Student: One helix in the target site has a glycine, a spot with no side chain amid many long, charged ones. The target is a DUF1090 domain-containing protein from Vibrio, possibly just one domain of it, and the binder is an 81-residue minibinder.

Target sequence: MKKRTLVTGLLVLLPVCSALAKPQLTGCAAKEHDIKQQIEQAHKHNNPHRADGLHKALREVREHCTDESLRRERLSDVHEKEHEVTQRLRDLDEAKQSGNPEKIEKRKKKLKEARQELAEAKAELSK

Starting binder: SRLLAWAKRYLRRNNLPPLDDDELERFFRIALRIAMAEQEDDDDDDDRITEADLENLDSLSGNFRFQRKFRKYIRHYLEQQ

The predicted pose of the binder on its target:
Amino acid sequence: MKKRTLVTGLLVLLPVCSALAKPQLTGCAAKEHDIKQQIEQAHKHNNPHRADGLHKALREVREHCTDESLRRERLSDVHEKEHEVTQRLRDLDEAKQSGNPEKIEKRKKKLKEARQELAEAKAELSK
Amino acid sequence: SRLLAWAKRYLRRNNLPPLDDDELERFFRIALRIAMAEQEDDDDDDDRITEADLENLDSLSGNFRFQRKFRKYIRHYLEQQ
């Protein structure tokens, strides 16, 4: 019969240090980390021109990014996508009034795409 | 221009390499050509690019058909490099 003490003891020793060893990056720090990862990938693919452009992007983040400005910019993107969803809903209503099944289906697909883009923009707010 | 500012903001938001004005204008022309070819096959699209848009390209920064084609093409190009 396996004793619970062995399993409990092992779990306590293993997860604590690993869970605390790596900070969770958000905001401008996460943007900087992501650009650094892209630079590494550009080198792996032998693309020095892309790496040079990414070094410029990295400098811009380091010099100009603040978490406040980044959140304001991301909220602006959410509002832009909300506007698009509203427009796609109006387009779908017009198609329904026309009674044309092909128009209705096409507008449903465009609405679905706009909603997906809105969901992605909202997800950026926590990153 | 407003279109250039829109494109530069898109690249910055997405951590993509910045492009100079001449490069961006080439991508605008490519994205516009693709978007117009696509709308030719679509009788009833509310996001139609008009002749007025062609005479004032800054209006394309608010055109959802153009925006989607620009984003799709430029990400493909930059990720293939």
């Amino acid at each position: 019969m396996k004793k619970r003490t062995l399993v409990t003891g092992l779990l306590v020793l293993l997860p604590v240090c690993s869970a605390l060893a790596k900070p969770q990056l958000t905001g401008c720090a996460a943007k900087e980390h992501d650009i650094k990862q892209q630079i590494e990938q550009a080198h792996k693919h032998n693309n020095p021109h892309r790496a040079d452009g990414l070094h410029k992007a990295l400098r811009e983040v380091r010099e100009h990014c603040t978490d406040e400005s980044l959140r304001r910019e991301r909220l602006s993107d959410v509002h832009e996508k909300e506007h698009e969803v509203t427009q796609r809903l109006r387009d779908l209503d017009e198609a329904k009034q026309s009674g044309n099944p092909e128009k209705i289906e096409k507008r449903k697909k465009k609405l679905k795409e706009a909603r997906q883009e809105l969901a992605e923009a909202k997800a950026e707010l926590s990153k | 221009s407003r279109l250039l500012a829109w494109a530069k903001r898109y690249l910055r938001r997405n951590n993509l390499p910045p492009l100079d004005d001449d490069e961006l204008e080439r991508f605008f022309r490519i994205a516009l050509r693709i978007a117009m070819a696509e709308q030719e096959d679509d009788d009833d699209d509310d996001d139609r690019i008009t002749e007025a848009d062609l005479e004032n390209l800054d209006s394309l920064s608010g055109n959802f058909r153009f925006q989607r084609k620009f984003r799709k093409y430029i990400r493909h190009y930059l990720e293939q490099q």

How does the binder sit against that glycine?

Tutor: It is the target's G53, and the binder loop carrying N15, P17 and P18 runs over it. An acidic binder loop faces target R88, K106 and R107, while binder helices bring arginines to acidic patches. All structures and binding changes here are computed, with no measurement to confirm them. Each design is compared with the parent, the best so far.

Student: What does P17A do? That binder proline rests against target R50, G53 and L54.

Tutor: It gives a far poorer predicted binder. Alanine only grazes R50 and L54, and the binder shifts. The proline ring probably fills the space beside the glycine while stiffening its own loop.

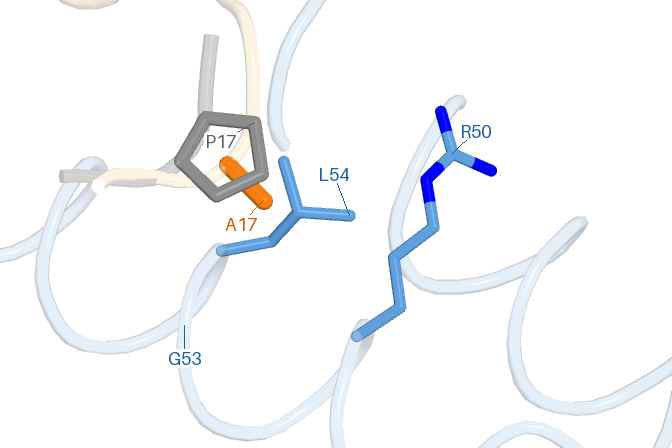
P17A beside target R50, G53 and L54, with the old side chain gray, the new one orange and target residues blue. Here and below, any dashes link polar atoms that lie close in one sampled model; the description keeps to bonds found in a majority of the models.

Student: Binder D47 forms a salt bridge with target R88. What about D47Q?

Tutor: Predicted binding is about the same, so the parent stays. Glutamine makes no lasting contact, but binder D46 picks up the bridge to R88, which may cover the loss.

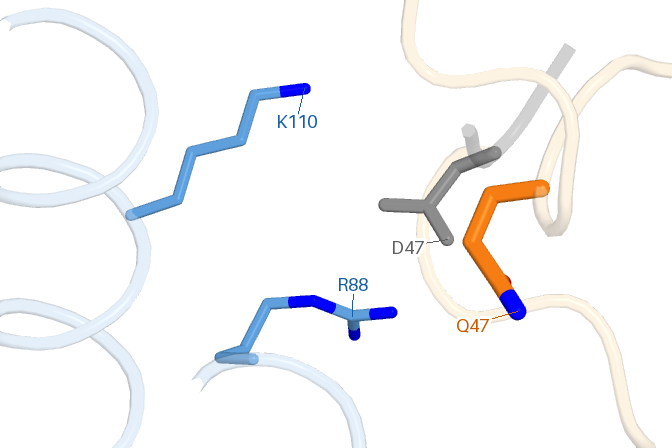
D47Q with target R88 and K110.

Student: Binder N15 hydrogen-bonds to target K31 and D34, lies against K31 and I35, and has a backbone hydrogen bond with Q38. How does N15Q fare?

Tutor: That design is a far poorer predicted binder, and its placement on the target is too uncertain to read contacts from. Glutamine has the same amide one carbon farther out, so the site may demand asparagine's exact reach.

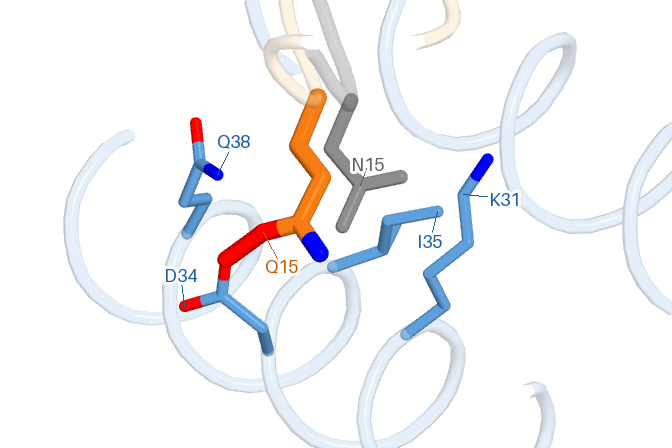
N15Q with target K31, D34, I35 and Q38.

Student: And N15D, with an acid replacing the amide that bonds to K31 and D34?

Tutor: Again the result is a far poorer predicted binder. Aspartate keeps the I35 and Q38 contacts and forms a salt bridge with K31, but puts negative charge beside target D34. Elsewhere, binder R68 loses its bridges to target E84 and E117. The position seems to need a hydrogen-bond donor as well as the right length.

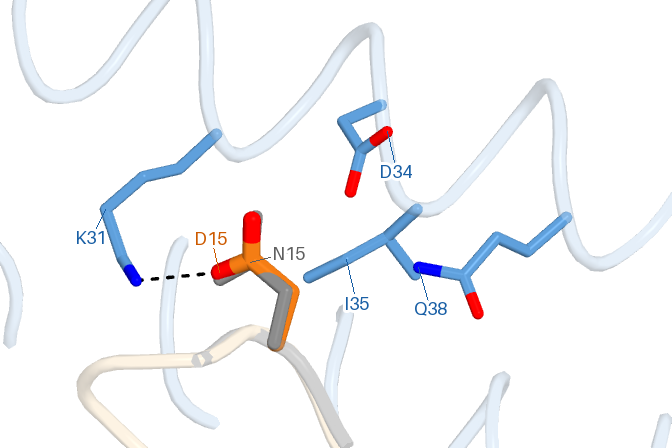
N15D with target K31, D34, I35 and Q38.

Student: Binder D46 bridges to target R107, presses against D91 and lies near E94. What comes of D46S?

Tutor: This is a better predicted binder, and it becomes the parent. Serine gives up the salt bridge and hydrogen-bonds to D91. Trading repulsion from the acidic D91 and E94 for a compatible hydroxyl probably outweighs the lost bridge.

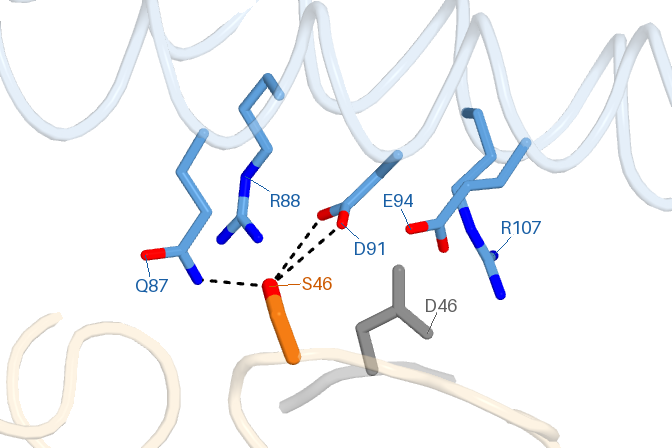
D46S with target Q87, R88, D91, E94 and R107.

Student: With S46 in place, what about E79D? That glutamate, in the binder's last helix, has no consistent target contact.

Tutor: The prediction hardly moves, and the edit is dropped. Aspartate just brushes target R50, apparently too lightly to matter.

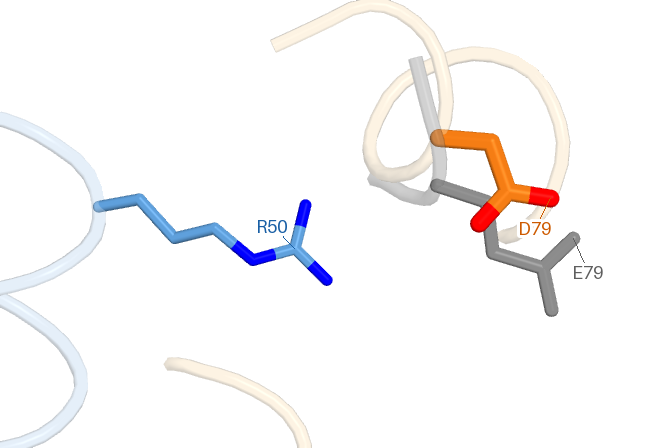
E79D with target R50.

Student: In the binder's first helix, R13 lies against target D77 and forms a salt bridge with it. How does R13K compare?

Tutor: It comes out level with the parent in predicted binding, so R13 stays. Lysine keeps both interactions and adds a backbone hydrogen bond with target K31. Either long, positive side chain seems to serve D77.

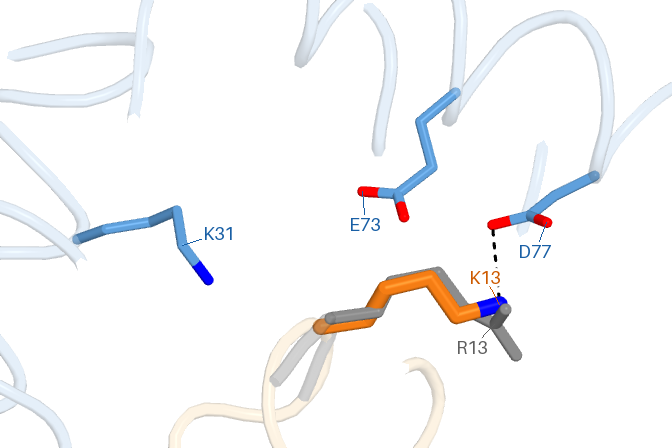
R13K with target K31, E73 and D77.

Student: What does P17A do in this parent, where the proline sits on target G53 and L54?

Tutor: It makes a far poorer predicted binder here too. Alanine scarcely reaches R50 and L54, and the binder moves. Binder D42, S46 and D47 lose their bonds to target K106, D91 and R88, which suggests that the proline helps position even the distant acidic loop.

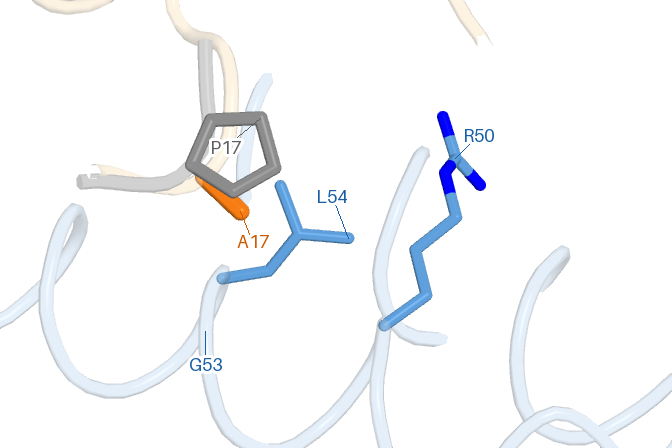
P17A in the S46 parent, with target R50, G53 and L54.

Student: And N15Q in this parent? The asparagine still contacts target K31, D34, I35 and Q38.

Tutor: A far poorer predicted binder results, once more without a reliable placement. Serine at 46 does not appear to make the longer amide tolerable.

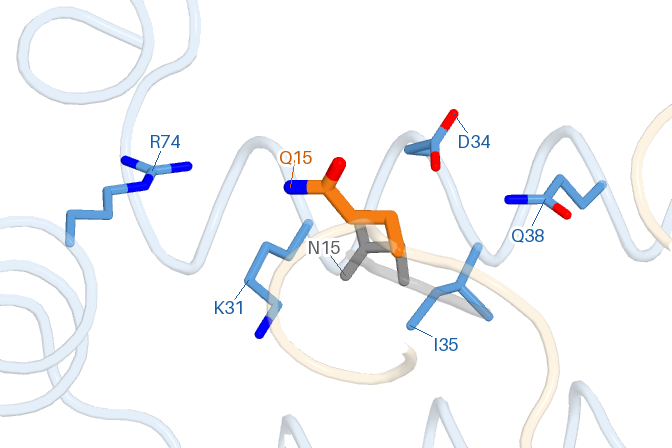
N15Q with target K31, D34, I35, Q38 and R74.

Student: Binder S46 hydrogen-bonds to target D91. What happens with S46A?

Tutor: The design is a poorer predicted binder. Alanine finds no steady partner and the binder shifts, separating its D47 from target R88 and its F64 from target H83 and E84. This suggests that serine's hydroxyl contributes something beyond the removal of a negative charge.

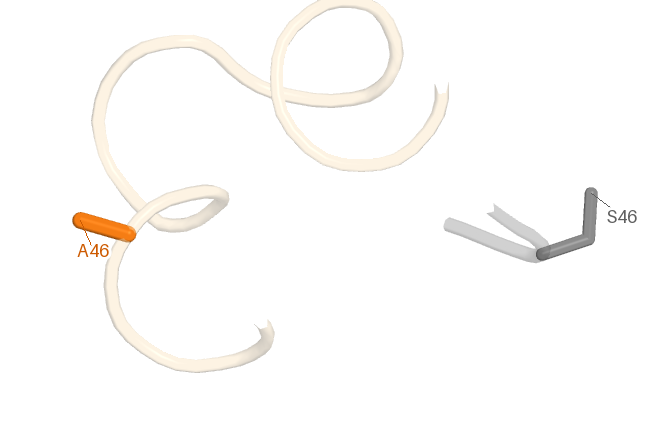
S46A with the old binder laid onto the new pose and no target residue near enough to draw.

Student: How about D47N, where the binder's aspartate pairs with target R88?

Tutor: That is a poorer predicted binder than the parent. Asparagine holds no lasting contact, and the binder settles differently. Its D42 and S46 lose target K106 and D91, although its K69 and K72 gain bridges to target E117 and E113. Unlike with D47Q, there is no D46 to take over R88. That could explain the difference, but both the substitution and the parent differ, so the cause is not isolated.

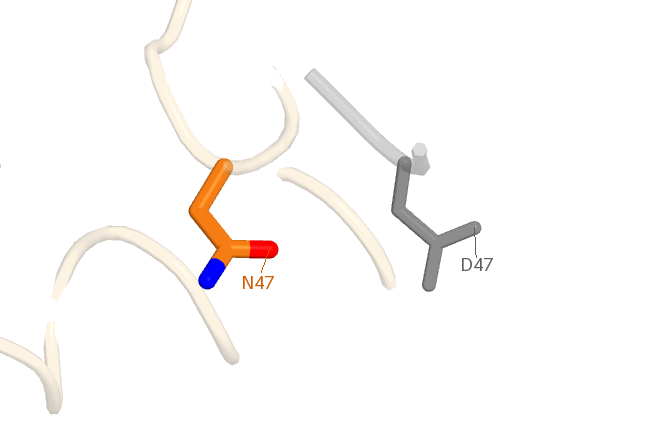
D47N with the old binder laid onto the new pose and no target residue near enough to draw.

Student: The binder has an L54 of its own, in its third helix, with no regular target contact. What does L54A do?

Tutor: Predicted binding is essentially unchanged, and the parent stands. Alanine also stays clear of the target. Other contacts rearrange: binder D43 and D45 gain bridges to target K106 and R107, while the bond from S46 to D91 disappears. The gains and losses may cancel.

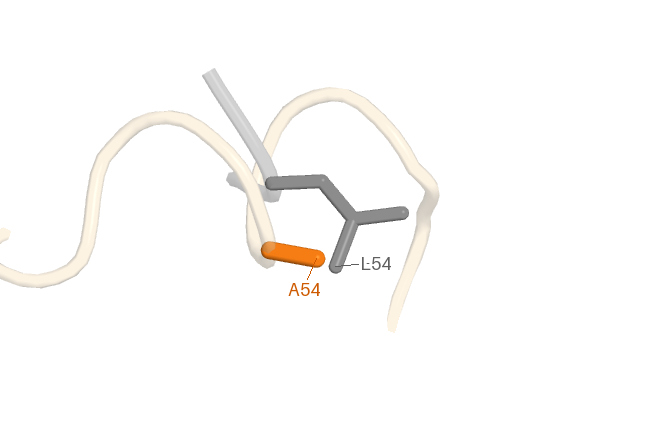
Binder L54A, with no target residue near enough to draw.

Student: What about S46G, at the serine that bonds to target D91?

Tutor: Glycine yields a poorer predicted binder, with only glancing contact to D91. Like alanine it lacks the hydroxyl, and it may also loosen the loop. S46 stays.

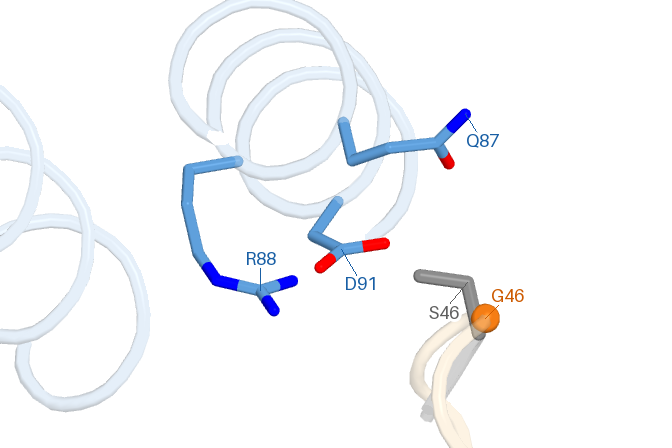
S46G with target Q87, R88 and D91.

Student: Binder P18 lies against target G53, K56 and A57. How does P18K turn out?

Tutor: It is a better predicted binder and becomes the parent, carrying S46 along. Lysine keeps contact with K56 and A57, reaches target E60 for a salt bridge, and makes a backbone-to-backbone hydrogen bond with G53. Proline has no backbone NH to donate, so the gain plausibly comes from both backbone and side chain. Binder R12 also gains a bridge to E60, and binder E23 a hydrogen bond to target H49, while D42 loses target K106.

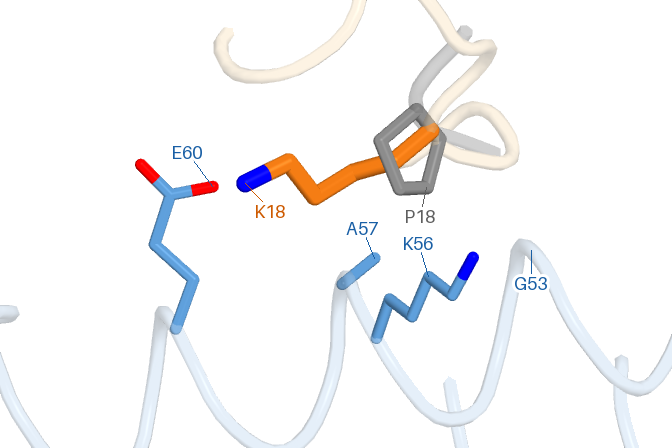
P18K with target G53, K56, A57 and E60.

Student: With K18 next door, what does P17A do? The proline contacts target R50, G53 and L54.

Tutor: The outcome is a far poorer predicted binder, with no dependable placement on the target. The lysine's contacts apparently cannot stand in for the ring at 17.

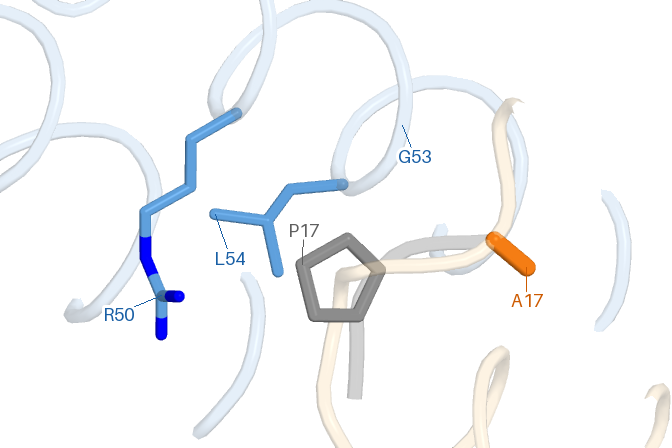
P17A laid onto the earlier design's pose, with target R50, G53 and L54.

Student: Binder D20 sits in a loop without a steady target partner. What about D20E?

Tutor: It is neither a better nor a poorer predicted binder to any clear degree, so it is not kept. The longer glutamate reaches target K56 for a salt bridge, and binder D42 regains K106. Those contacts do not explain the lack of gain, though exposed salt bridges often add little in water.

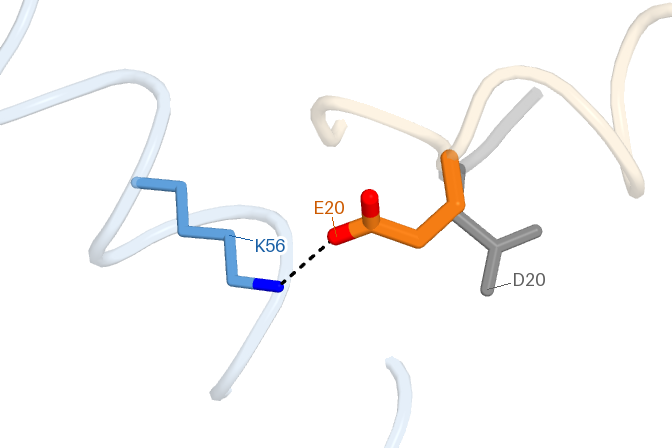
D20E with target K56.

Student: Which design is best overall?

Tutor: D46S+P18K, a far better predicted binder than the start, with a confidently modelled interface.

Its sequence is: SRLLAWAKRYLRRNNLPKLDDDELERFFRIALRIAMAEQEDDDDDSDRITEADLENLDSLSGNFRFQRKFRKYIRHYLEQQ

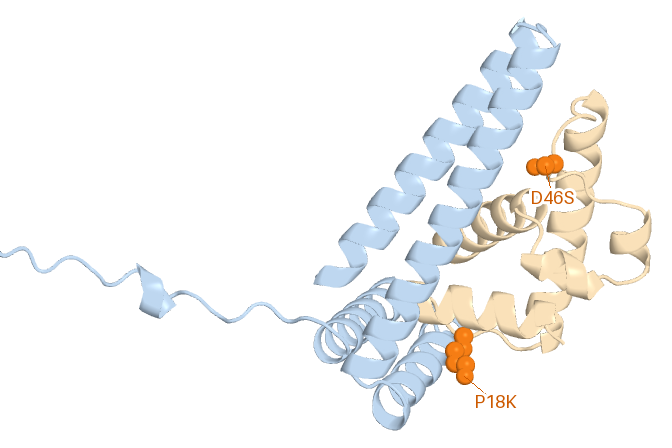
The whole final complex, with the target pale blue, the binder pale orange and the side chains that differ from the start as orange spheres.

Student: So what does this target want from a binder?

Tutor: The predictions favor a closely fitted loop over target G53. Binder position 15 needs asparagine's short, neutral amide for target K31 and D34, and position 17 needs proline's ring against R50, G53 and L54. At 18 they favor lysine, with a backbone able to bond to G53 and a positive tip reaching E60.

In the acidic loop, they favor serine at 46, whose hydroxyl bonds to target D91 and, in the final model, Q87. With that serine present, aspartate at 47 is worth keeping for target R88. Arginine or lysine suits position 13, opposite target D77. Binder R12, F64, R68 and R71 also line the modelled interface, but no edit tests them.

The predictions argue against lengthening or acidifying position 15, shrinking 17 to alanine, and giving 46 either an acid beside target D91 or a residue without the hydroxyl. They also show that an added salt bridge, such as one to target K56, need not bring any gain.